# Tuning a helical minibinder against a PAS domain

The target, a PAS domain-containing protein from Peribacillus: MESSKDIIYCYESNPSSKFRYLSPSINTLLGQGVLEEAYNDPSSPFERIHPDDLELLNEKIYGGIDYTKPVIQRWRTIEGDFLWFEEYATPIYEKEQLVAVQGIIRNFDER

The starting binder, 66 residues long: NREERRDRRQQILILLRLIIRVIRQMVERIRDEGLSGDEIRRLIEESGRRIELLIRVIIRTLRRLQ

Folding the sequences together gives this model.
């Protein structure tokens, strides 16, 4: 059984920027209101990334990400605390264009 | 608080560097990879969407400094 701390998503980047799906578990992990915020403004989750982890976003944007490996990153909760996540992503292409990414983001304890 | 504002300012600087990198890499690919006109058009459009996303994150981060 997958952990109840899994966030499941499908993020469309072409032709629009929006979540086709984002699981409600993001509210449980990051705080109330985060799910609605992400549907209303799809850029909002990216502001929660810890500054030291923001260079990982660059790899995602340039298209150099290795989808066979998880992305390890910290996201800020609504209370200001950071939690560790690992993201497993699968790209969706149409005619060599990346149109969406779907995947699982899993909270883990780095104790 | 003061630590969060410092983190937010750092975020903005990093996001600006990322925008510059997207632009630089787009220019380098157009120069170096022998792309067709259609490929160049798609690359510019994809780069623009990525830059727009980064700009929106910057705007949200600026609002948090308020």
């Amino acid at each position: 059984m997958e952990s109840s701390k899994d966030i499941i998503y499908c993020y469309e980047s072409n032709p629009s920027s929006k979540f086709r799906y984002l699981s409600p578990s993001i509210n449980t992990l990051l705080g109330q209101g985060v799910l609605e915020e992400a549907y209303n403004d799809p850029s909002s989750p990216f502001e929660r990334i810890h500054p030291d982890d923001l260079e990982l976003l660059n790899e995602k944007i340039y298209g150099g990400i290795d989808y066979t490996k998880p992305v390890i990153q910290r996201w800020r909760t609504i209370e200001g605390d950071f939690l560790w996540f690992e993201e497993y992503a699968t790209p969706i292409y149409e005619k060599e264009q990346l149109v969406a990414v779907q995947g699982i983001i899993r909270n883990f304890d780095e104790r | 608080n003061r630590e969060e504002r410092r983190d937010r300012r750092q975020q903005i600087l990093i996001l600006l560097r990322l925008i510059i990198r997207v632009i630089r890499q787009m220019v380098e690919r157009i120069r170096d990879e022998g792309l067709s006109g259609d490929e160049i058009r798609r690359l510019i459009e994809e780069s623009g969407r990525r830059i727009e996303l980064l700009i929106r994150v910057i705007i949200r981060t600026l609002r948090r400094l308020q």

The site mixes acidic and hydrophobic side chains. Binder helix 1 runs past target Pro51, Leu54 and Asn58, while helix 2 covers target Phe46 and Ile61 and reaches the acidic Glu37, Asp41 and Glu47.

All structures and binding effects here are computed, and none has been tested experimentally. Each variant is built on, and compared with, the best design so far, called the incumbent.

## Helix 1 and its surroundings

Binder Gln10 rests on target Pro51, while Gln11 touches target Leu54 and hydrogen-bonds to the Glu47 backbone. What does Q10D+Q11W do?

Result: The variant ranks far worse and has no reliable pose. Aspartate may be repelled by the acidic surface, or tryptophan may be too bulky.

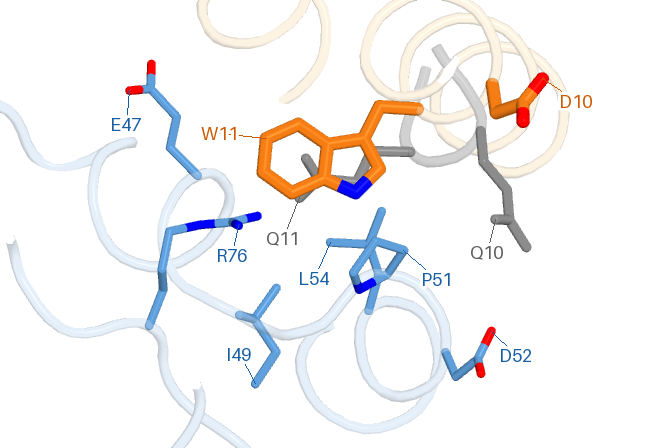
Q10D+Q11W near target Glu47, Pro51 and Leu54, with old side chains gray, new ones orange and target residues blue. The close-ups each come from a single predicted structure, whose polar contacts are dashed; the text counts only contacts that most of the models share.

Binder Arg21 lies against target Asn58. How does R21S fare?

Result: It is expected to be a much weaker binder, and its placement is uncertain. Losing arginine's reach and charge near target Glu55 may be responsible.

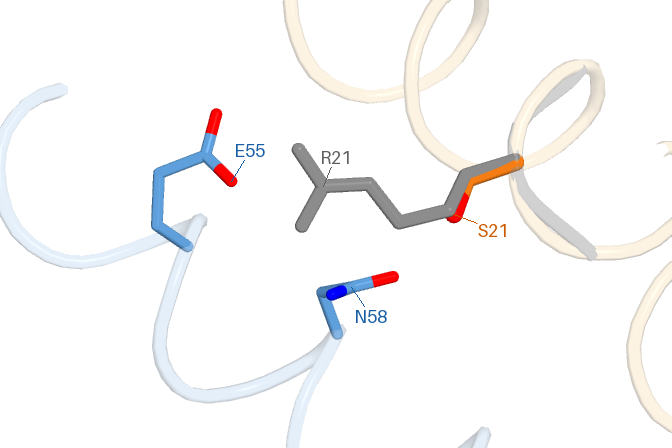
R21S overlaid on the incumbent's pose, beside target Glu55 and Asn58.

Binder Leu18 contacts target Asn58, Gln25 meets target Tyr62, and Thr61 grazes target Glu47. What follows from L18R+Q25E+T61L?

Result: The modelled interaction gets far weaker. With no dependable structure, the loss cannot be traced to any one mutation.

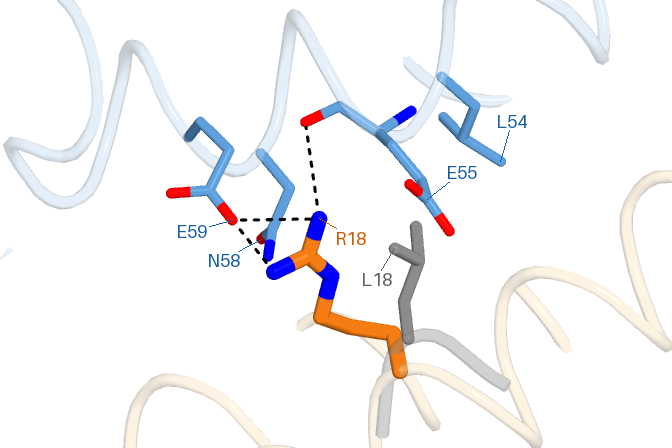
L18R beside target Leu54, Glu55, Asn58 and Glu59.

What if R21T puts threonine where binder Arg21 meets target Asn58?

Result: This variant underperforms badly in silico and finds no clear pose. Threonine, like serine, is short and neutral, which suggests that the position needs length, positive charge or both.

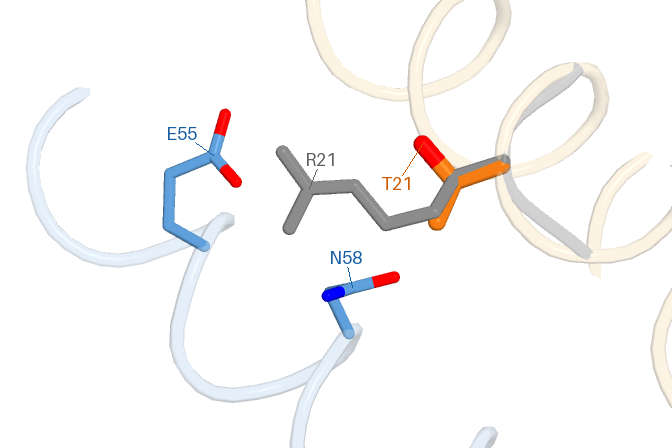
R21T overlaid on the incumbent's pose, beside target Glu55 and Asn58.

Binder Arg8 forms a salt bridge with target Glu47, close to the target's like-charged Arg76. Binder Gln11 contacts target Glu47 and Leu54, and Gln25 touches target Tyr62. How does R8K+Q11W+Q25M compare?

Result: It ranks far worse, with no trustworthy placement. Both variants containing Trp11 fare poorly, hinting at crowding, although neither isolates that mutation.

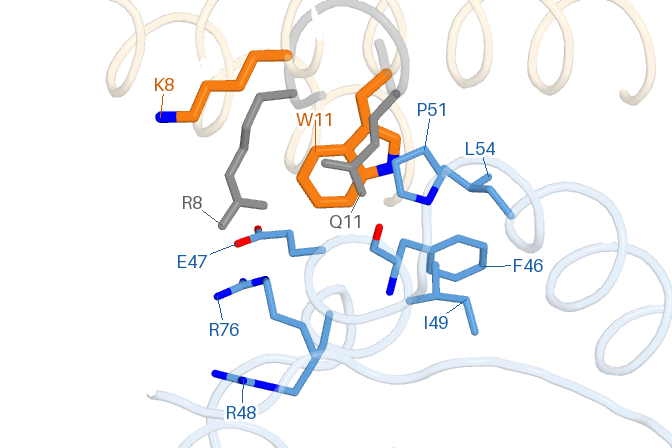
Q11W and R8K near target Glu47, Pro51, Leu54 and Arg76.

## Helix 2 over target Phe46

Binder Val57 sits against target Phe46 and Glu47. What does the extra carbon of V57I do?

Result: The ranking is about the same, and the incumbent stays. Isoleucine keeps both partners and apparently adds little, while binder Arg8 loses its salt bridge to target Glu47.

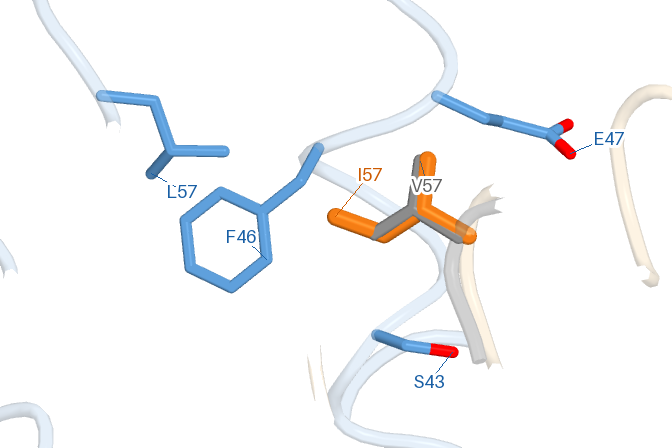
V57I beside target Ser43, Phe46, Glu47 and Leu57.

Binder Leu53 touches target Ser43 and Phe46. What happens with L53H?

Result: The modelled interaction is essentially unchanged, so leucine remains. Histidine contacts target Ser17 and Phe46, but binder Arg49 loses its hydrogen bond to target Ser13, and binder Val57 leaves target Glu47. Gains and losses may cancel.

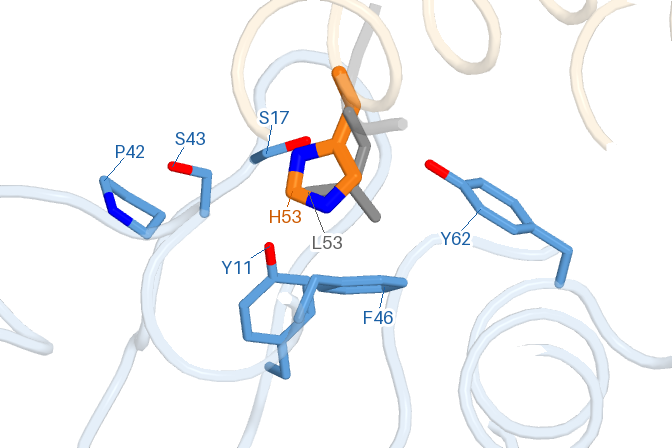
L53H among target Tyr11, Ser17, Ser43 and Phe46.

## The target's Pro51 loop and acidic patch

Binder Gln11 hydrogen-bonds to the backbone of target Glu47 and leans on target Leu54. What comes of shortening it with Q11N?

Result: The variant is expected to be a stronger binder and becomes the incumbent. Asn11 hydrogen-bonds to the backbone of target Ile49 and contacts target Pro51 and Leu54. The shorter amide seems to fit this loop better, even though binder Arg60 loses its salt bridge to target Glu47.

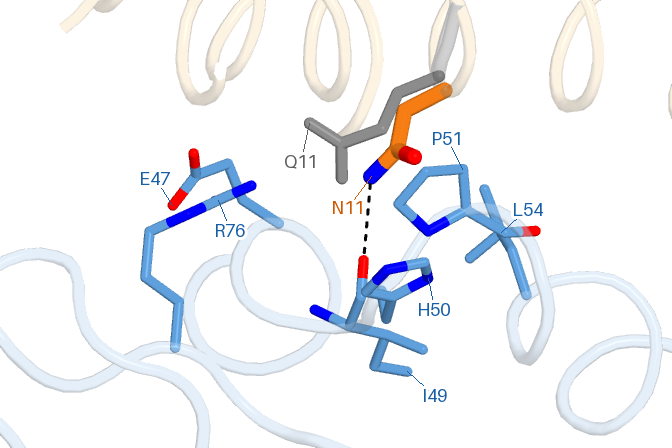
Q11N beside target Glu47, Ile49, Pro51 and Leu54.

Binder Arg17 has no consistent partner, whereas Arg60 forms salt bridges with target Glu37 and Asp41 and touches target Ser44. How does R17H+R60Q perform?

Result: It ranks far worse and cannot be placed reliably. Removing a positive charge from the acidic patch is the likelier cause, but R17H may contribute.

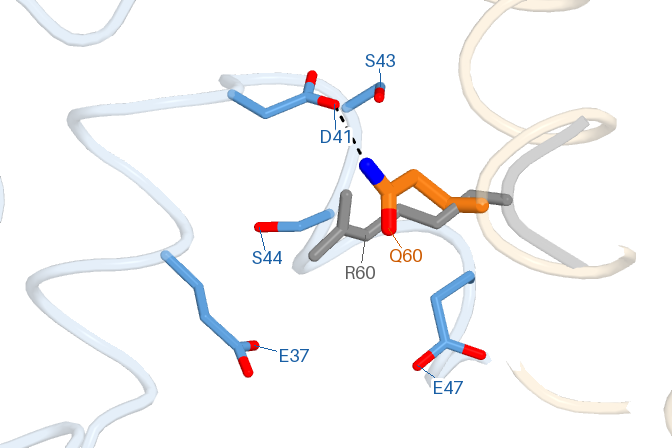
R60Q facing target Glu37, Asp41, Ser44 and Glu47.

Binder Asn11 contacts target Ile49, Pro51 and Leu54. Binder Arg64 pairs with target Glu37 and Glu47 but lies near the target's positive Arg48. What does N11S+R64K do?

Result: The pair outperforms the incumbent in silico, and both mutations carry forward. Ser11 only brushes the former partners, as does Lys64 the two glutamates, while binder Leu54 gains contact with target Ile61. Less crowding or repulsion is possible, but these lighter contacts do not clearly explain the gain.

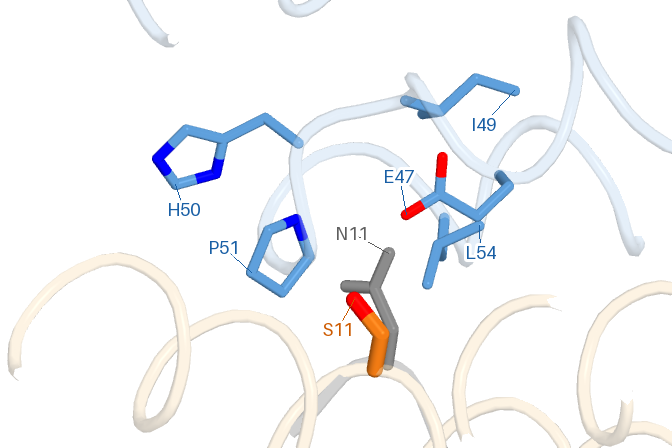
N11S beside target Ile49, Pro51 and Leu54.

## Polar side chains across both helices

Binder Arg49 hydrogen-bonds to the target's Ser13 backbone and touches its Asn14. Binder Arg50 hydrogen-bonds to the target's Ile61 backbone and lies against its Ile61 and Tyr62. What is the effect of R49E+R50K?

Result: The modelled interaction gets weaker. Glu49 has no stable partner, and Lys50 keeps target Ile61 but loses Tyr62. Other contacts shift too, although charge reversal against an acidic target plausibly contributes.

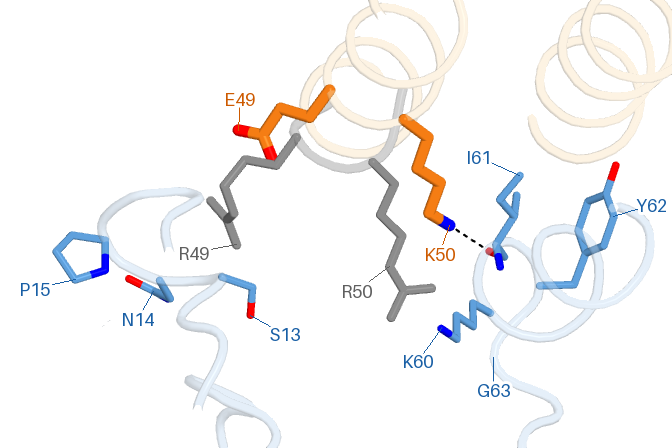
R49E+R50K near target Ser13, Asn14, Ile61 and Tyr62.

Binder Arg8 and Arg56 form salt bridges with target Glu47 and Asp41, respectively, and binder Leu18 touches target Asn58. Where does R8Y+L18Q+R56A rank?

Result: It ranks far worse, without a convincing pose. Giving up both arginines may explain this, and the separate effect of L18Q cannot be read here.

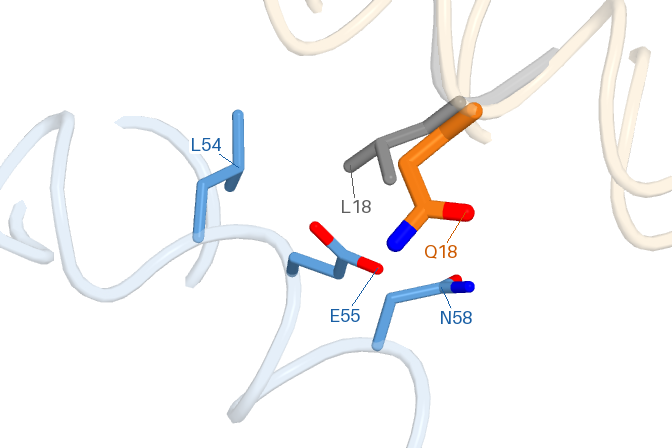
L18Q beside target Leu54, Glu55 and Asn58.

Binder Ser11 skims the target's Pro51 loop, Gln25 meets target Tyr62, and Arg50 holds target Ile61 and Tyr62. What about S11Q+Q25E+R50Q?

Result: A much weaker binder is expected, and no pose is well defined. The variant lengthens residue 11 and makes the binder less positive, either of which could hurt.

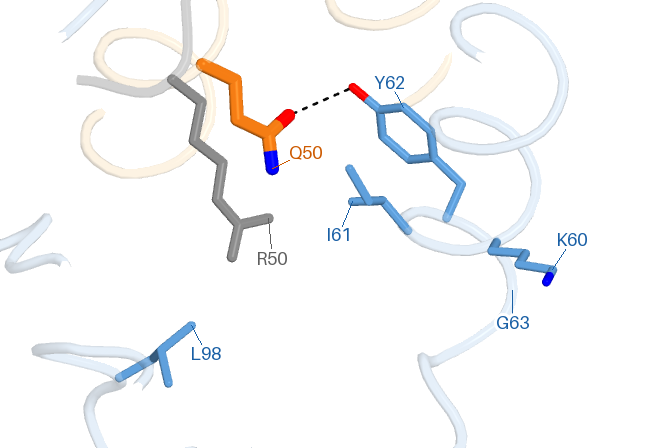
R50Q near target Lys60, Ile61 and Tyr62.

Binder Arg21 now pairs with target Glu55 and contacts target Tyr62. Binder Arg42 touches target Gln97, and Lys64 grazes target Glu37 and Glu47. How does R21K+R42Y+K64R fare?

Result: It ranks about level and is not adopted. Lys21 forms salt bridges with target Glu55 and Glu59, Tyr42 keeps target Gln97, and Arg64 again approaches target Arg48. Binder Arg50 loses target Ile61. Lysine appears able to serve at position 21, though opposing effects could be hidden.

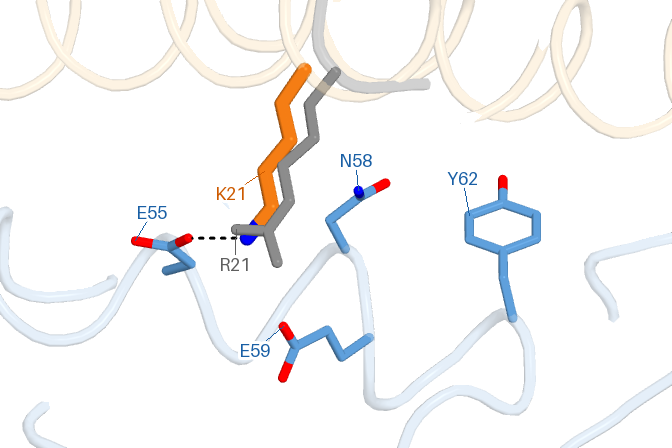
R21K beside target Glu55, Asn58, Glu59 and Tyr62.

## From target Asp52 to the hydrophobic patch

Binder Gln10 rests on target Pro51 and now hydrogen-bonds to target Asp52. What does Q10R change?

Result: Predicted binding stays about the same, so glutamine remains. Arg10 keeps target Pro51 and forms a salt bridge with Asp52. A salt bridge may add little when it replaces an existing hydrogen bond.

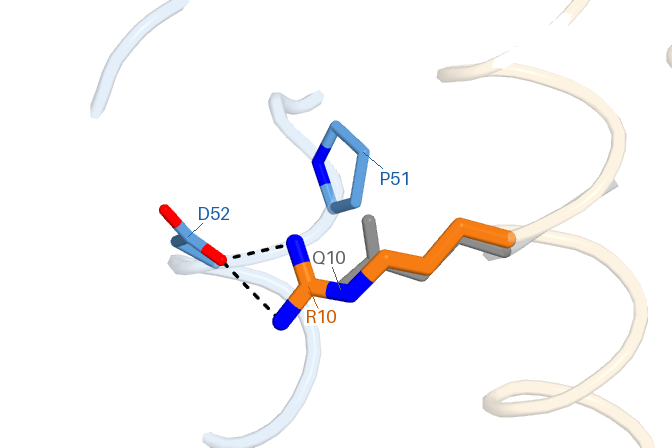
Q10R beside target Pro51 and Asp52.

Binder Ser11 lightly contacts target Ile49, Pro51 and Leu54, and binder Ile14 sits against the latter two. How does S11Q+I14V compare?

Result: It underperforms in silico. Gln11 regains its hydrogen bond to the target's Glu47 backbone, but Val14 loses target Pro51, and binder Leu54 loses target Ile61. Both the longer residue 11 and the thinner packing at 14 could matter.

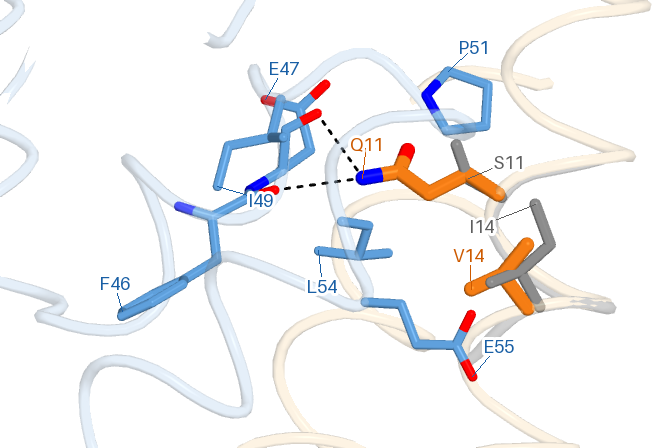
S11Q+I14V near target Glu47, Ile49, Pro51 and Leu54.

Binder Gln10 contacts target Pro51 and Asp52, binder Glu46 has no regular partner, and binder Leu53 touches target Ser43 and Phe46. What follows from Q10V+E46Q+L53R?

Result: The modelled interaction gets much weaker, and the pose is uncertain. Placing a charge against target Phe46 may be costly, and valine cannot make glutamine's side-chain hydrogen bond.

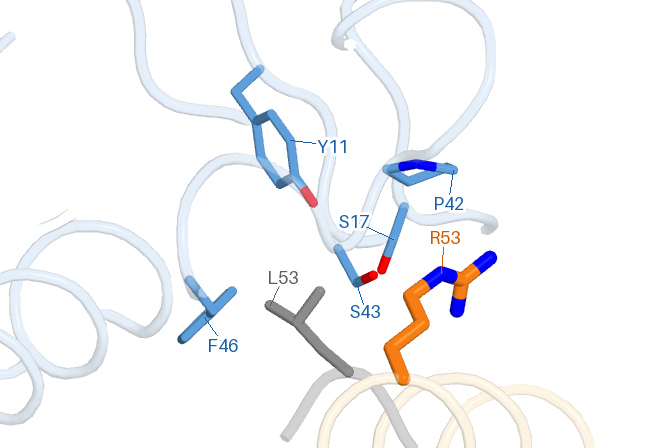
L53R among target Tyr11, Ser17, Ser43 and Phe46.

Binder Gln10 meets target Pro51 and Asp52, Leu18 meets target Asn58, and Leu53 meets target Ser43 and Phe46. What does Q10R+L18Q+L53F do?

Result: The variant ranks better and becomes the incumbent. Phe53 nestles among target Tyr11, Phe46, Leu57, Ile61 and Tyr62. Gln18 hydrogen-bonds to the backbone of target Leu54, Glu55 and Asn58, and Arg10 pairs with target Asp52. Binder Arg21 gains a salt bridge to target Glu59, while binder Arg50 loses its hydrogen bond to target Ile61. Since Q10R alone changes little, the aromatic packing or the new hydrogen bonds probably matter more, but neither is isolated.

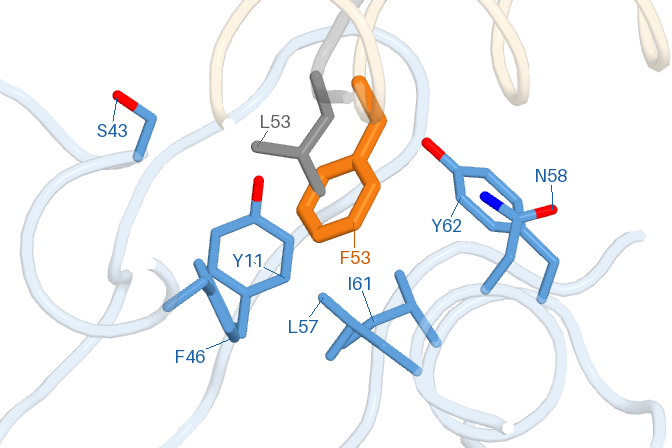
L53F among target Tyr11, Phe46, Leu57, Ile61 and Tyr62.

## The interface as a whole

The best design carries Q10R+Q11S+L18Q+L53F+R64K and ranks far better than the start, with a confidently predicted interface.

Its sequence: NREERRDRRRSILILLRQIIRVIRQMVERIRDEGLSGDEIRRLIEESGRRIEFLIRVIIRTLRKLQ

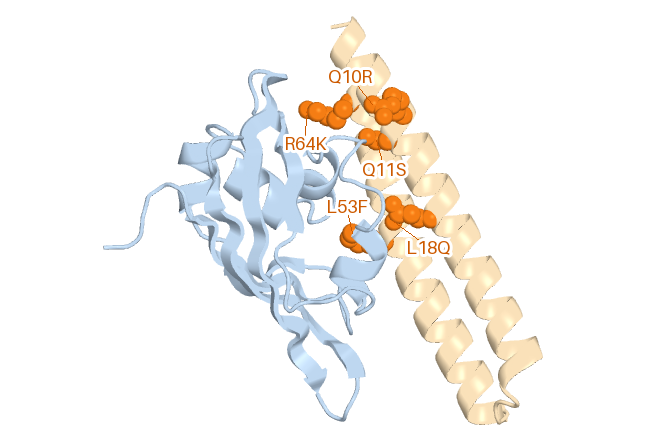
The final complex, with the target pale blue, the binder pale orange and side chains that differ from the start as orange spheres.

The predictions favor a hydrophobic center flanked by long, positive side chains. On helix 2, binder Phe53 fills the patch around target Phe46, supported by Val57, while binder Arg60 pairs with target Glu37 and Asp41. Binder Arg49 and Arg50 reach target Asn14, Asn58 and Tyr62.

On helix 1, they favor a small polar residue at 11, with binder Ile14 and Leu15 covering target Leu54. The best design also uses glutamine at 18 to hydrogen-bond to the target backbone and arginine at 8 to meet target Glu47. Position 21 calls for arginine, or possibly lysine, facing target Glu55 and Glu59.

The clearest thing to avoid is a short, neutral residue at binder position 21. With less certainty, because these mutations come in combinations, the predictions also disfavor tryptophan at 11, arginine at 53, new acidic residues at 10, 25 or 49, and removal of the positive charges facing the target's acidic patch.